# Minibinder mutations against a bacterial pyridoxal phosphate homeostasis protein

The target is a bacterial pyridoxal phosphate homeostasis protein, or possibly one domain of it: MATSELTARLQSLHERVELAASRVGRSASDVTVVAVVKTVPVPLIEEAIEAGITHIGENRVQEASQKFESIGRKVTWHMVGHLQRNKVKRALEIFDVIQSVDSVRLARAISERALATQRVADVFLEVNTSGEETKYGFRPGELCAAAEQICQLDGLRVRGLMTVGPFVEDAEEVRRSFVLLRGLRDKISALGLTNVETNVLSMGMTSDFEVAIEEGATMIRVGTAIFGARQ

The starting design is a minibinder of 82 residues: MTPEEQAAAAQRVKDIYLEYLFENFEEQGGPQPSKSARHEFVENMKALGFTFEEANALYDEVFAEALREWEAEERRRGRLPR

Predicted complex (target, then binder):
Amino acid sequence: MATSELTARLQSLHERVELAASRVGRSASDVTVVAVVKTVPVPLIEEAIEAGITHIGENRVQEASQKFESIGRKVTWHMVGHLQRNKVKRALEIFDVIQSVDSVRLARAISERALATQRVADVFLEVNTSGEETKYGFRPGELCAAAEQICQLDGLRVRGLMTVGPFVEDAEEVRRSFVLLRGLRDKISALGLTNVETNVLSMGMTSDFEVAIEEGATMIRVGTAIFGARQ
Amino acid sequence: MTPEEQAAAAQRVKDIYLEYLFENFEEQGGPQPSKSARHEFVENMKALGFTFEEANALYDEVFAEALREWEAEERRRGRLPR
């Protein structure tokens, strides 16, 4: 039987994950794949789910909300884009994980809303490891202090850290960004904070996930590696 | 893929990201940069045969167009000066 283009891309992705993991004595099972579905139509997402995808990522609450009507809880939903505080209510109705917490103020808003609905939200702290001028991501130097404040919030649990690496072709520059995130994970772990676990390193996208896996990524976020160029 | 097919596919990617960026500007109340949008646009264009440099230049064009359209809409709504 002919393999669909999506199925073939998933096979190729799996093989690349296995190879990257094996280079550093890891297993492909150490890496969770989040399929990024921004701009992807629902029929193609359904095909990915049938082919074995169990985690999807969305960048915008409004787009996710539309897809959620069809897909529902067939998969684990990740918010991987910037989350404005006024979208927190709706985000908590859709997403199982919010990967993009980049301020104490946002963390408080998430905690308050989760408690109001008798929930505990799973989050990652997003860090700007590239030094690029952007509004998003904790600065590395402020992360430990932020984690100490965030650990006091009863409505959320920190499960790990996230970064979007620098936008460059140089793999070693990208590698340095991922090494920095891993080092910050180790620093936060050493603090022994309540409600803060450092099990997850969410780093690596289509162009750099092999480097991320080599540096200890436990979660990668890929779109075109699964769905190809948007049509 | 013929050159005509490549050009058509590239235009579809550009149109998709133009709409995405415009909607993002609307949702955020302004033209915020997005590393992930640029990254994914560039990956789409490279899959169609463009170089990294070419793809980035195309992204900058699409971003600028989305900004112009968003600003024009904000002026029409009375939220920016003419």

The site consists mostly of target loops. Helix 1 of the binder runs past target residues R230, T39, K38 and R60. Helix 2 reaches from target E132 and V164, past F167 and M205, to T206, T224 and A229. Helix 3 meets the target loop that carries F167, V168 and E169.

All structures and effects on binding described here are computed predictions, not measurements. Each trial mutates the incumbent, meaning the best design so far, and is compared with it.

## The helices on either side of the site

The first trial is F52->H in helix 3. Basically, it pushes predicted binding far downward. In the starting design, the binder's F52 rests against target F167, V168 and E169, whereas the histidine variant cannot be placed reliably on the target. Histidine keeps a flat ring but is smaller and more polar, which suggests that this patch needs a hydrophobic partner.

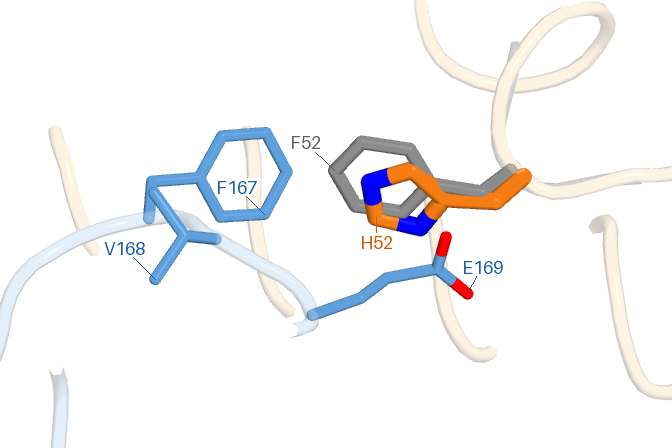
F52->H laid onto the incumbent's pose near target F167, V168 and E169, with the old side chain gray, the new one orange and target residues blue. The close-ups each come from a single predicted structure, whose polar contacts are dashed; some don't hold up in repeat predictions, and the text doesn't count them.

Once Y20->E and N56->E are in the sequence, predicted affinity is much lower. The binder's Y20 lies across target K38, T39 and R60, and its N56 leans on target F167. The variant has no dependable modelled position. Glutamate might seem a natural partner for lysine and arginine, but it gives up the tyrosine's broad surface. Either mutation could be responsible.

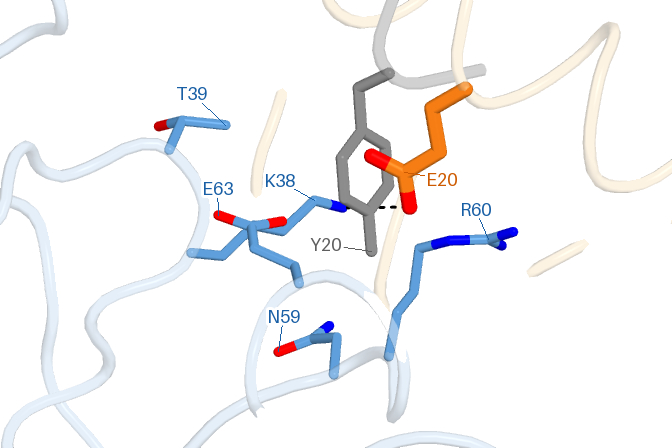
Y20->E among target K38, T39, N59, R60 and E63.

Next to the incumbent, the Y17->W variant is predicted to bind far better. The tyrosine in helix 1 only grazes target T39, while tryptophan settles against both T39 and R230. Its larger ring probably fills space that tyrosine leaves open. The binder's E40 also gains contact with target G223 and hydrogen bonds to target T224, although binder S36 loses its hydrogen bond to target K38. W17 is carried forward.

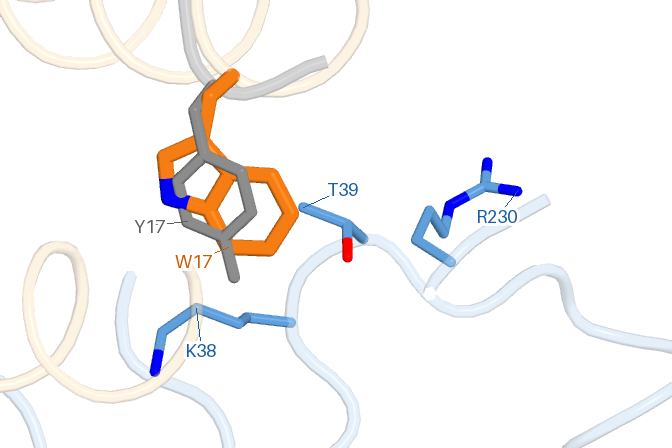
Y17->W beside target K38, T39 and R230.

Y20->D pushes predicted binding downward. Aspartate forms salt bridges with target K38 and R60 and still touches T39, but it sits near the like charge of target E63. The binder's W17 shifts from target T39 to K38, and its E40 loses contact with target G223 and the T224 backbone. The new salt bridges apparently do not make up for the missing ring and these disturbances.

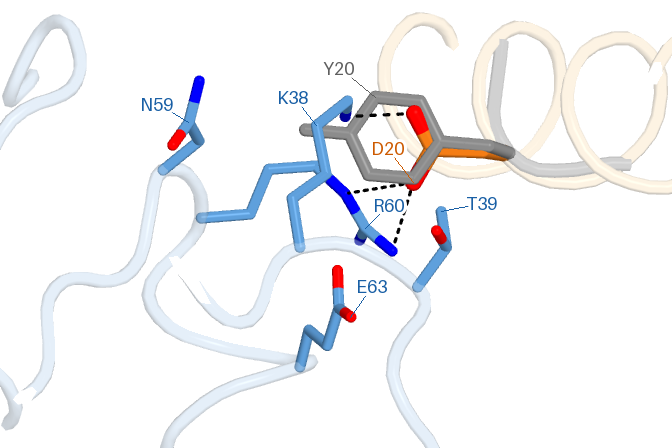
Y20->D with target K38, T39, R60 and E63.

With R12->L and F52->S in the sequence, expected affinity is much lower. The binder's R12 only brushes target Q231, whereas its F52 lies against target F167 and E169. No trustworthy complex emerges for the variant. Given the histidine result, loss of the phenyl ring is the likelier cause, though the mutations are not separated here.

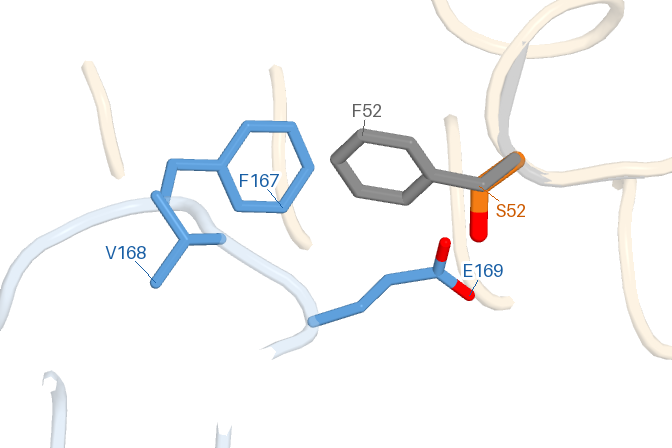
F52->S laid onto the incumbent's pose near target F167, V168 and E169.

## Helix 2 and the loop before it

Compared with the incumbent, the E43->D variant is modelled to bind better. Both acids touch target T206 and T224, so the contacts do not explain the gain. Aspartate keeps the charge on a shorter, less flexible side chain, which may fit this spot more easily. D43 joins W17 in the incumbent.

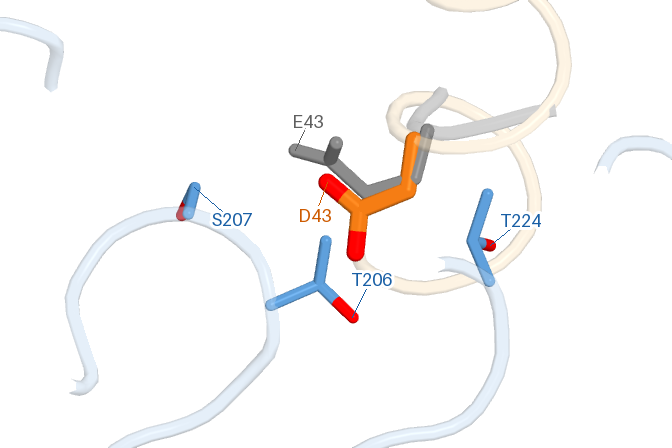
E43->D next to target T206, S207 and T224.

Basically, Q32->F leaves predicted binding about where it is. Glutamine in this binder loop makes a hydrogen bond to target K135, while phenylalanine merely skims K135 and Y136. The bond seems to matter little, and the ring finds little surface to cover. The incumbent keeps Q32.

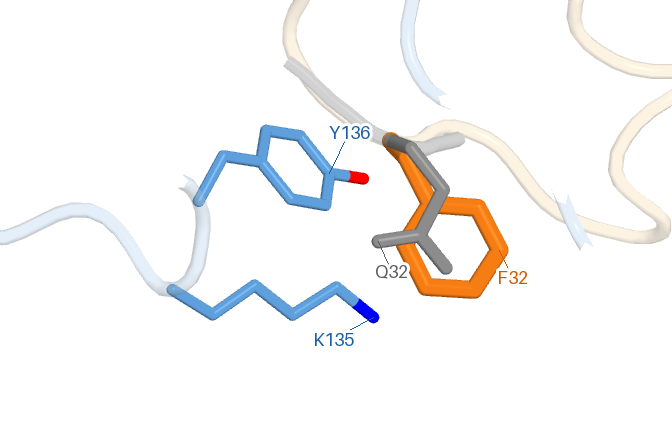
Q32->F beside target K135 and Y136.

Once K35->E and A37->R are in place, computed affinity is far lower. The binder's K35 donates hydrogen bonds to the target backbone at V164 and G165, and its A37 just reaches target K38. The variant's placement is too uncertain to interpret. Glutamate cannot donate those bonds, and arginine would bring bulk and positive charge toward a lysine, so either could be at fault.

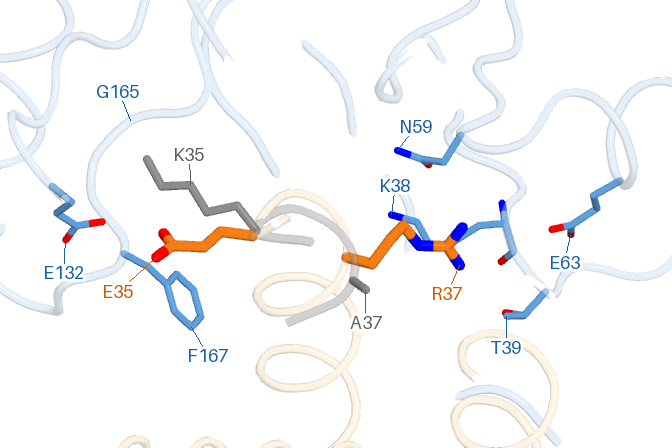
K35->E and A37->R laid onto the incumbent's pose near target K38, E132, G165 and F167.

Next to the incumbent, the D43->L variant is predicted to bind far worse. Leucine still touches target T206 and T224, but other contacts go: binder W17 with target T39, binder K35 with the target's G165 backbone, and binder E40 with target G223. New contacts from binder R12 and Q32 do not compensate. Taken with the glutamate comparison, this suggests that a short, polar side chain best suits these threonines.

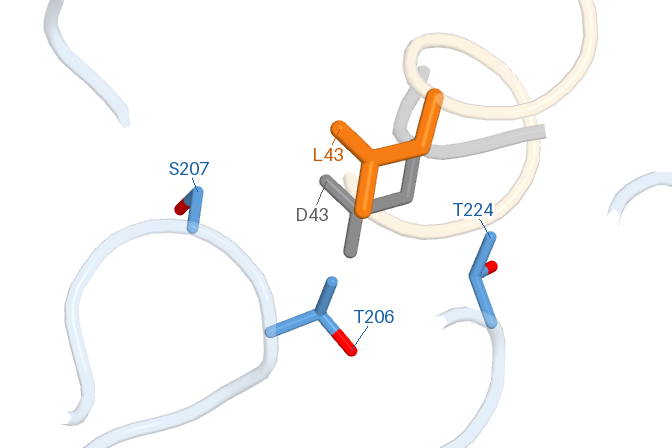
D43->L next to target T206, S207 and T224.

## Around target F167 and R60

Together, Y20->S and F52->V push modelled binding sharply downward. They remove the binder's ring over target K38, T39 and R60 and its ring against target F167, V168 and E169, and the variant finds no convincing position. Valine is hydrophobic but has much less reach than phenylalanine. Lost packing on both sides is a plausible cause, though each side's share is unknown.

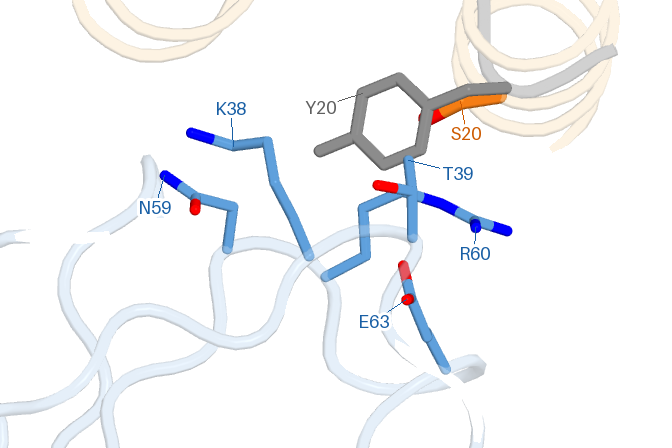
Y20->S laid onto the incumbent's pose near target K38, T39 and R60.

Once N56->D is in the sequence, predicted affinity is much lower. The asparagine makes only glancing contact with target F167, and the variant cannot be placed with confidence, so contacts offer little explanation. Because aspartate is nearly the same size, charge is the likely problem. Helix 3 lies by target E169, which could repel an added acid.

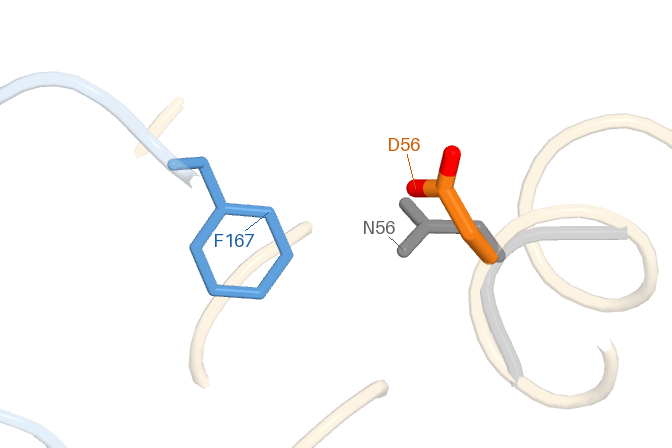
N56->D laid onto the incumbent's pose beside target F167.

Against the incumbent, the variant with R38->W and N44->R is expected to bind far worse. The binder's R38 rests on target F167. Its N44 touches target A229 and forms hydrogen bonds with T224 and the R230 backbone. No reliable arrangement is predicted for the variant. Arginine may crowd or repel target R230, or tryptophan may fit poorly beside F167, and the trial cannot distinguish these possibilities.

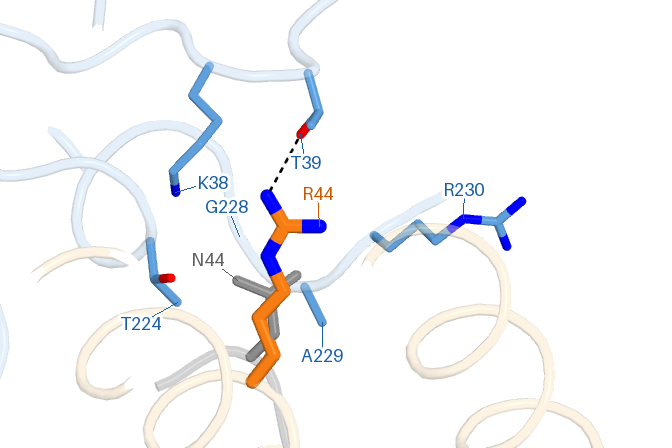
N44->R among target T224, G228, A229 and R230.

N24->T and N56->K together push predicted binding upward. Threonine makes less contact with target R60 than asparagine does, while lysine turns a faint touch on target F167 into real packing. Elsewhere, binder I16 reaches target Q231, binder R38 forms a salt bridge with target E132, and binder H39 gains a hydrogen bond to the target's G165 backbone. A benefit from lysine's length and positive charge would fit the aspartate result, but neither mutation is tested alone. Both are carried forward.

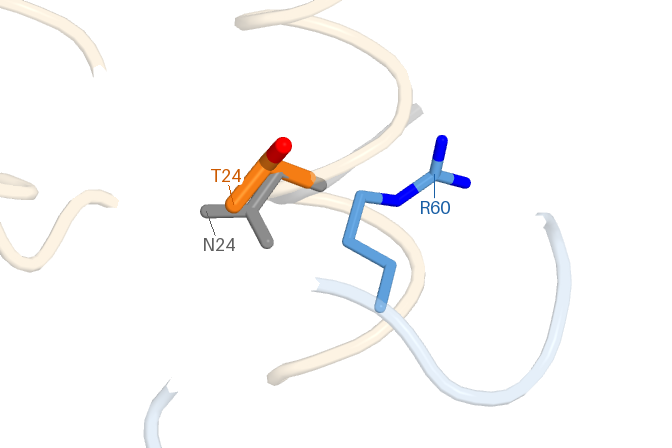
N24->T beside target R60.

## Around target K38 and R230

With E40->V in the sequence, computed affinity is far lower. The binder's glutamate forms salt bridges with target K38 and R230, lies against G223, and accepts hydrogen bonds from the backbone and side chain of T224. Valine retains only a nonpolar contact with target K38. Although binder S36 regains its hydrogen bond to that lysine, this cluster of positive charges and donors appears to need a carboxylate.

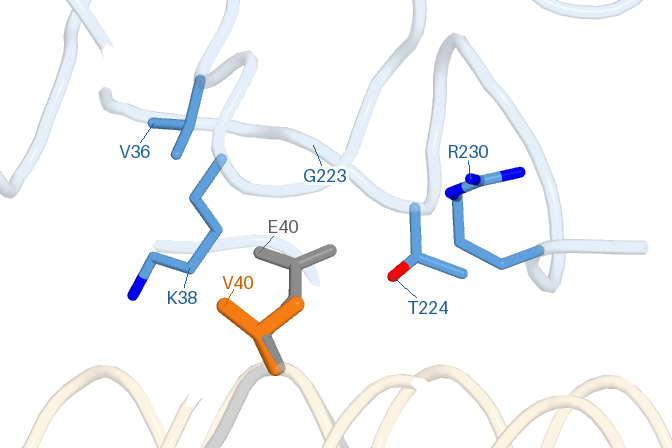
E40->V among target V36, K38, G223, T224 and R230.

Next to the incumbent, the I16->E variant is modelled to bind much worse. Isoleucine nestles against target T39, R230 and Q231, and glutamate keeps only T39. Binder R12 and V13 pick up the vacated contacts, but binder E40 loses its salt bridge to target R230. Even beside an arginine, this position seems better served by hydrophobic shape than by opposite charge.

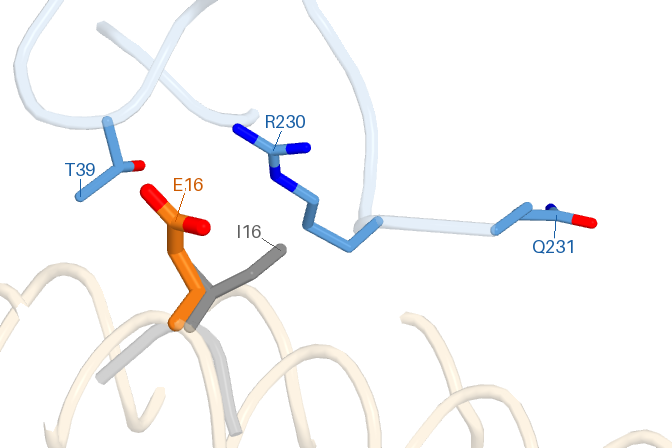
I16->E near target T39, R230 and Q231.

## Polar contacts along helices 1 and 2

Basically, K35->E alone makes little difference to predicted binding. Lysine has a salt bridge with target E132 and hydrogen bonds to S130 and the V164 backbone. Glutamate gives these up, touches target K135 and sits near the like charge of E132, which also loses its salt bridge to binder R38. The contacts do not explain this tolerance. The result casts suspicion on A37->R in the earlier pair, although the incumbent has changed since. K35 stays.

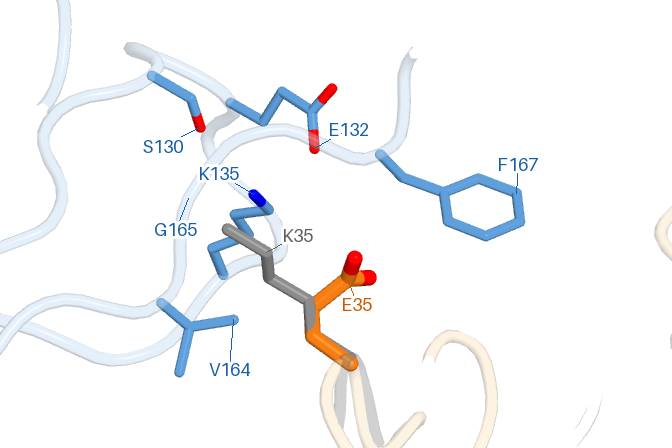
K35->E with target S130, E132, K135 and V164.

Once E40->W and N44->Q are in the sequence, expected affinity is much lower. Glutamine preserves the asparagine's contacts with target T224, A229 and R230 and adds a hydrogen bond to the G228 backbone. Tryptophan, like valine, touches only target K38, and binder W17 loses contact with target R230. Removal of the glutamate's polar network is the more likely cause, though the pair does not establish it.

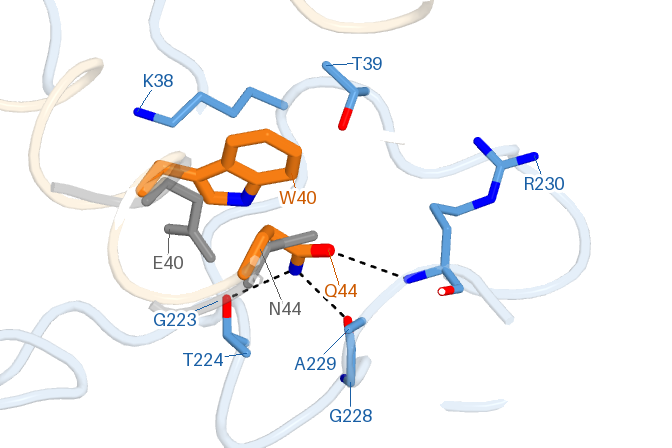
E40->W and N44->Q among target K38, T224, G228, A229 and R230.

Compared with the incumbent, the variant with E23->R and E27->D is predicted to bind about equally well. Arginine trades a salt bridge with target R60 for simple packing against it. Aspartate gives up contacts with target V61 and Q62, but keeps a salt bridge to R60 and adds one to K87. Binder Q28 switches its hydrogen bonding from target Q84 to Y136. Gains and losses may cancel here, and neither mutation is kept.

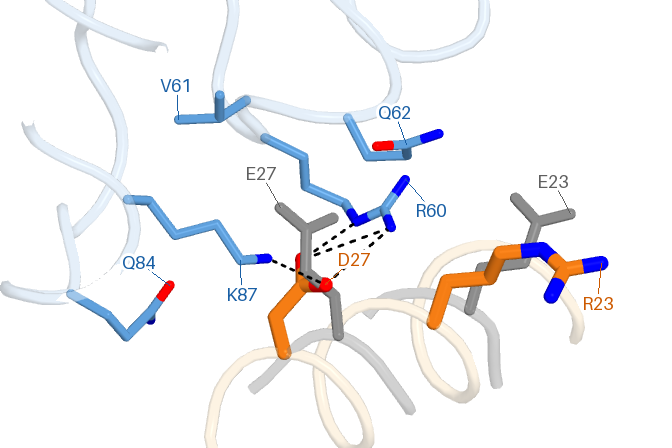
E23->R and E27->D near target R60, V61, Q62, Q84 and K87.

## The whole interface

The best design overall carries Y17->W, N24->T, E43->D and N56->K. It is predicted to bind far better than the start, and its interface is modelled with confidence.

Its sequence is: MTPEEQAAAAQRVKDIWLEYLFETFEEQGGPQPSKSARHEFVDNMKALGFTFEEAKALYDEVFAEALREWEAEERRRGRLPR

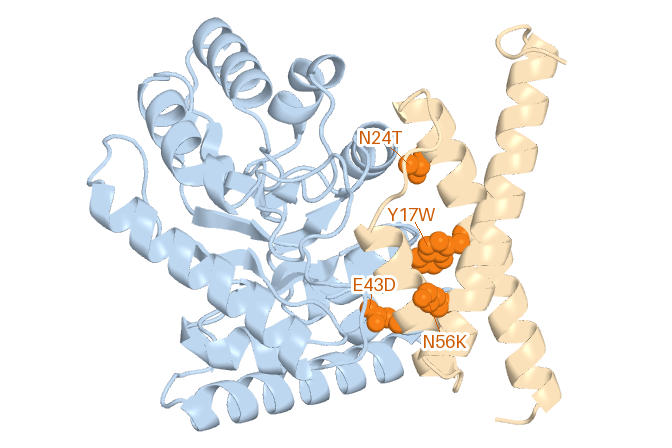
The final complex, with the target pale blue, the binder pale orange and the side chains that differ from the start as orange spheres.

The predictions favor a binder with an acidic center and hydrophobic packing on both sides. In helix 2, position 40 calls for glutamate to link target K38, T224 and R230. Position 43 does best with aspartate against target T206 and T224, less well with glutamate and poorly with leucine.

In helix 1, the favored side chains are isoleucine at 16 and tryptophan at 17 against target T39 and R230, with tyrosine at 20 across target K38, T39 and R60. Helix 3 does best with phenylalanine at 52 on the target's F167 loop. Lysine at 56 is favored too, though only tested together with threonine at 24. Binder positions 32 and 35 tolerate the single mutations tried, as do 23 and 27 when changed as a pair.

The predictions argue against acids at binder positions 16, 20 and 56, hydrophobic replacements at 40 and 43, and smaller or more polar side chains at 52. Arginine at 37 or 44 and tryptophan at 38 are suspect on the evidence of paired mutations only. Where the binder already has close hydrophobic contact with this target, a nearby positive charge is not reason enough to substitute an acid.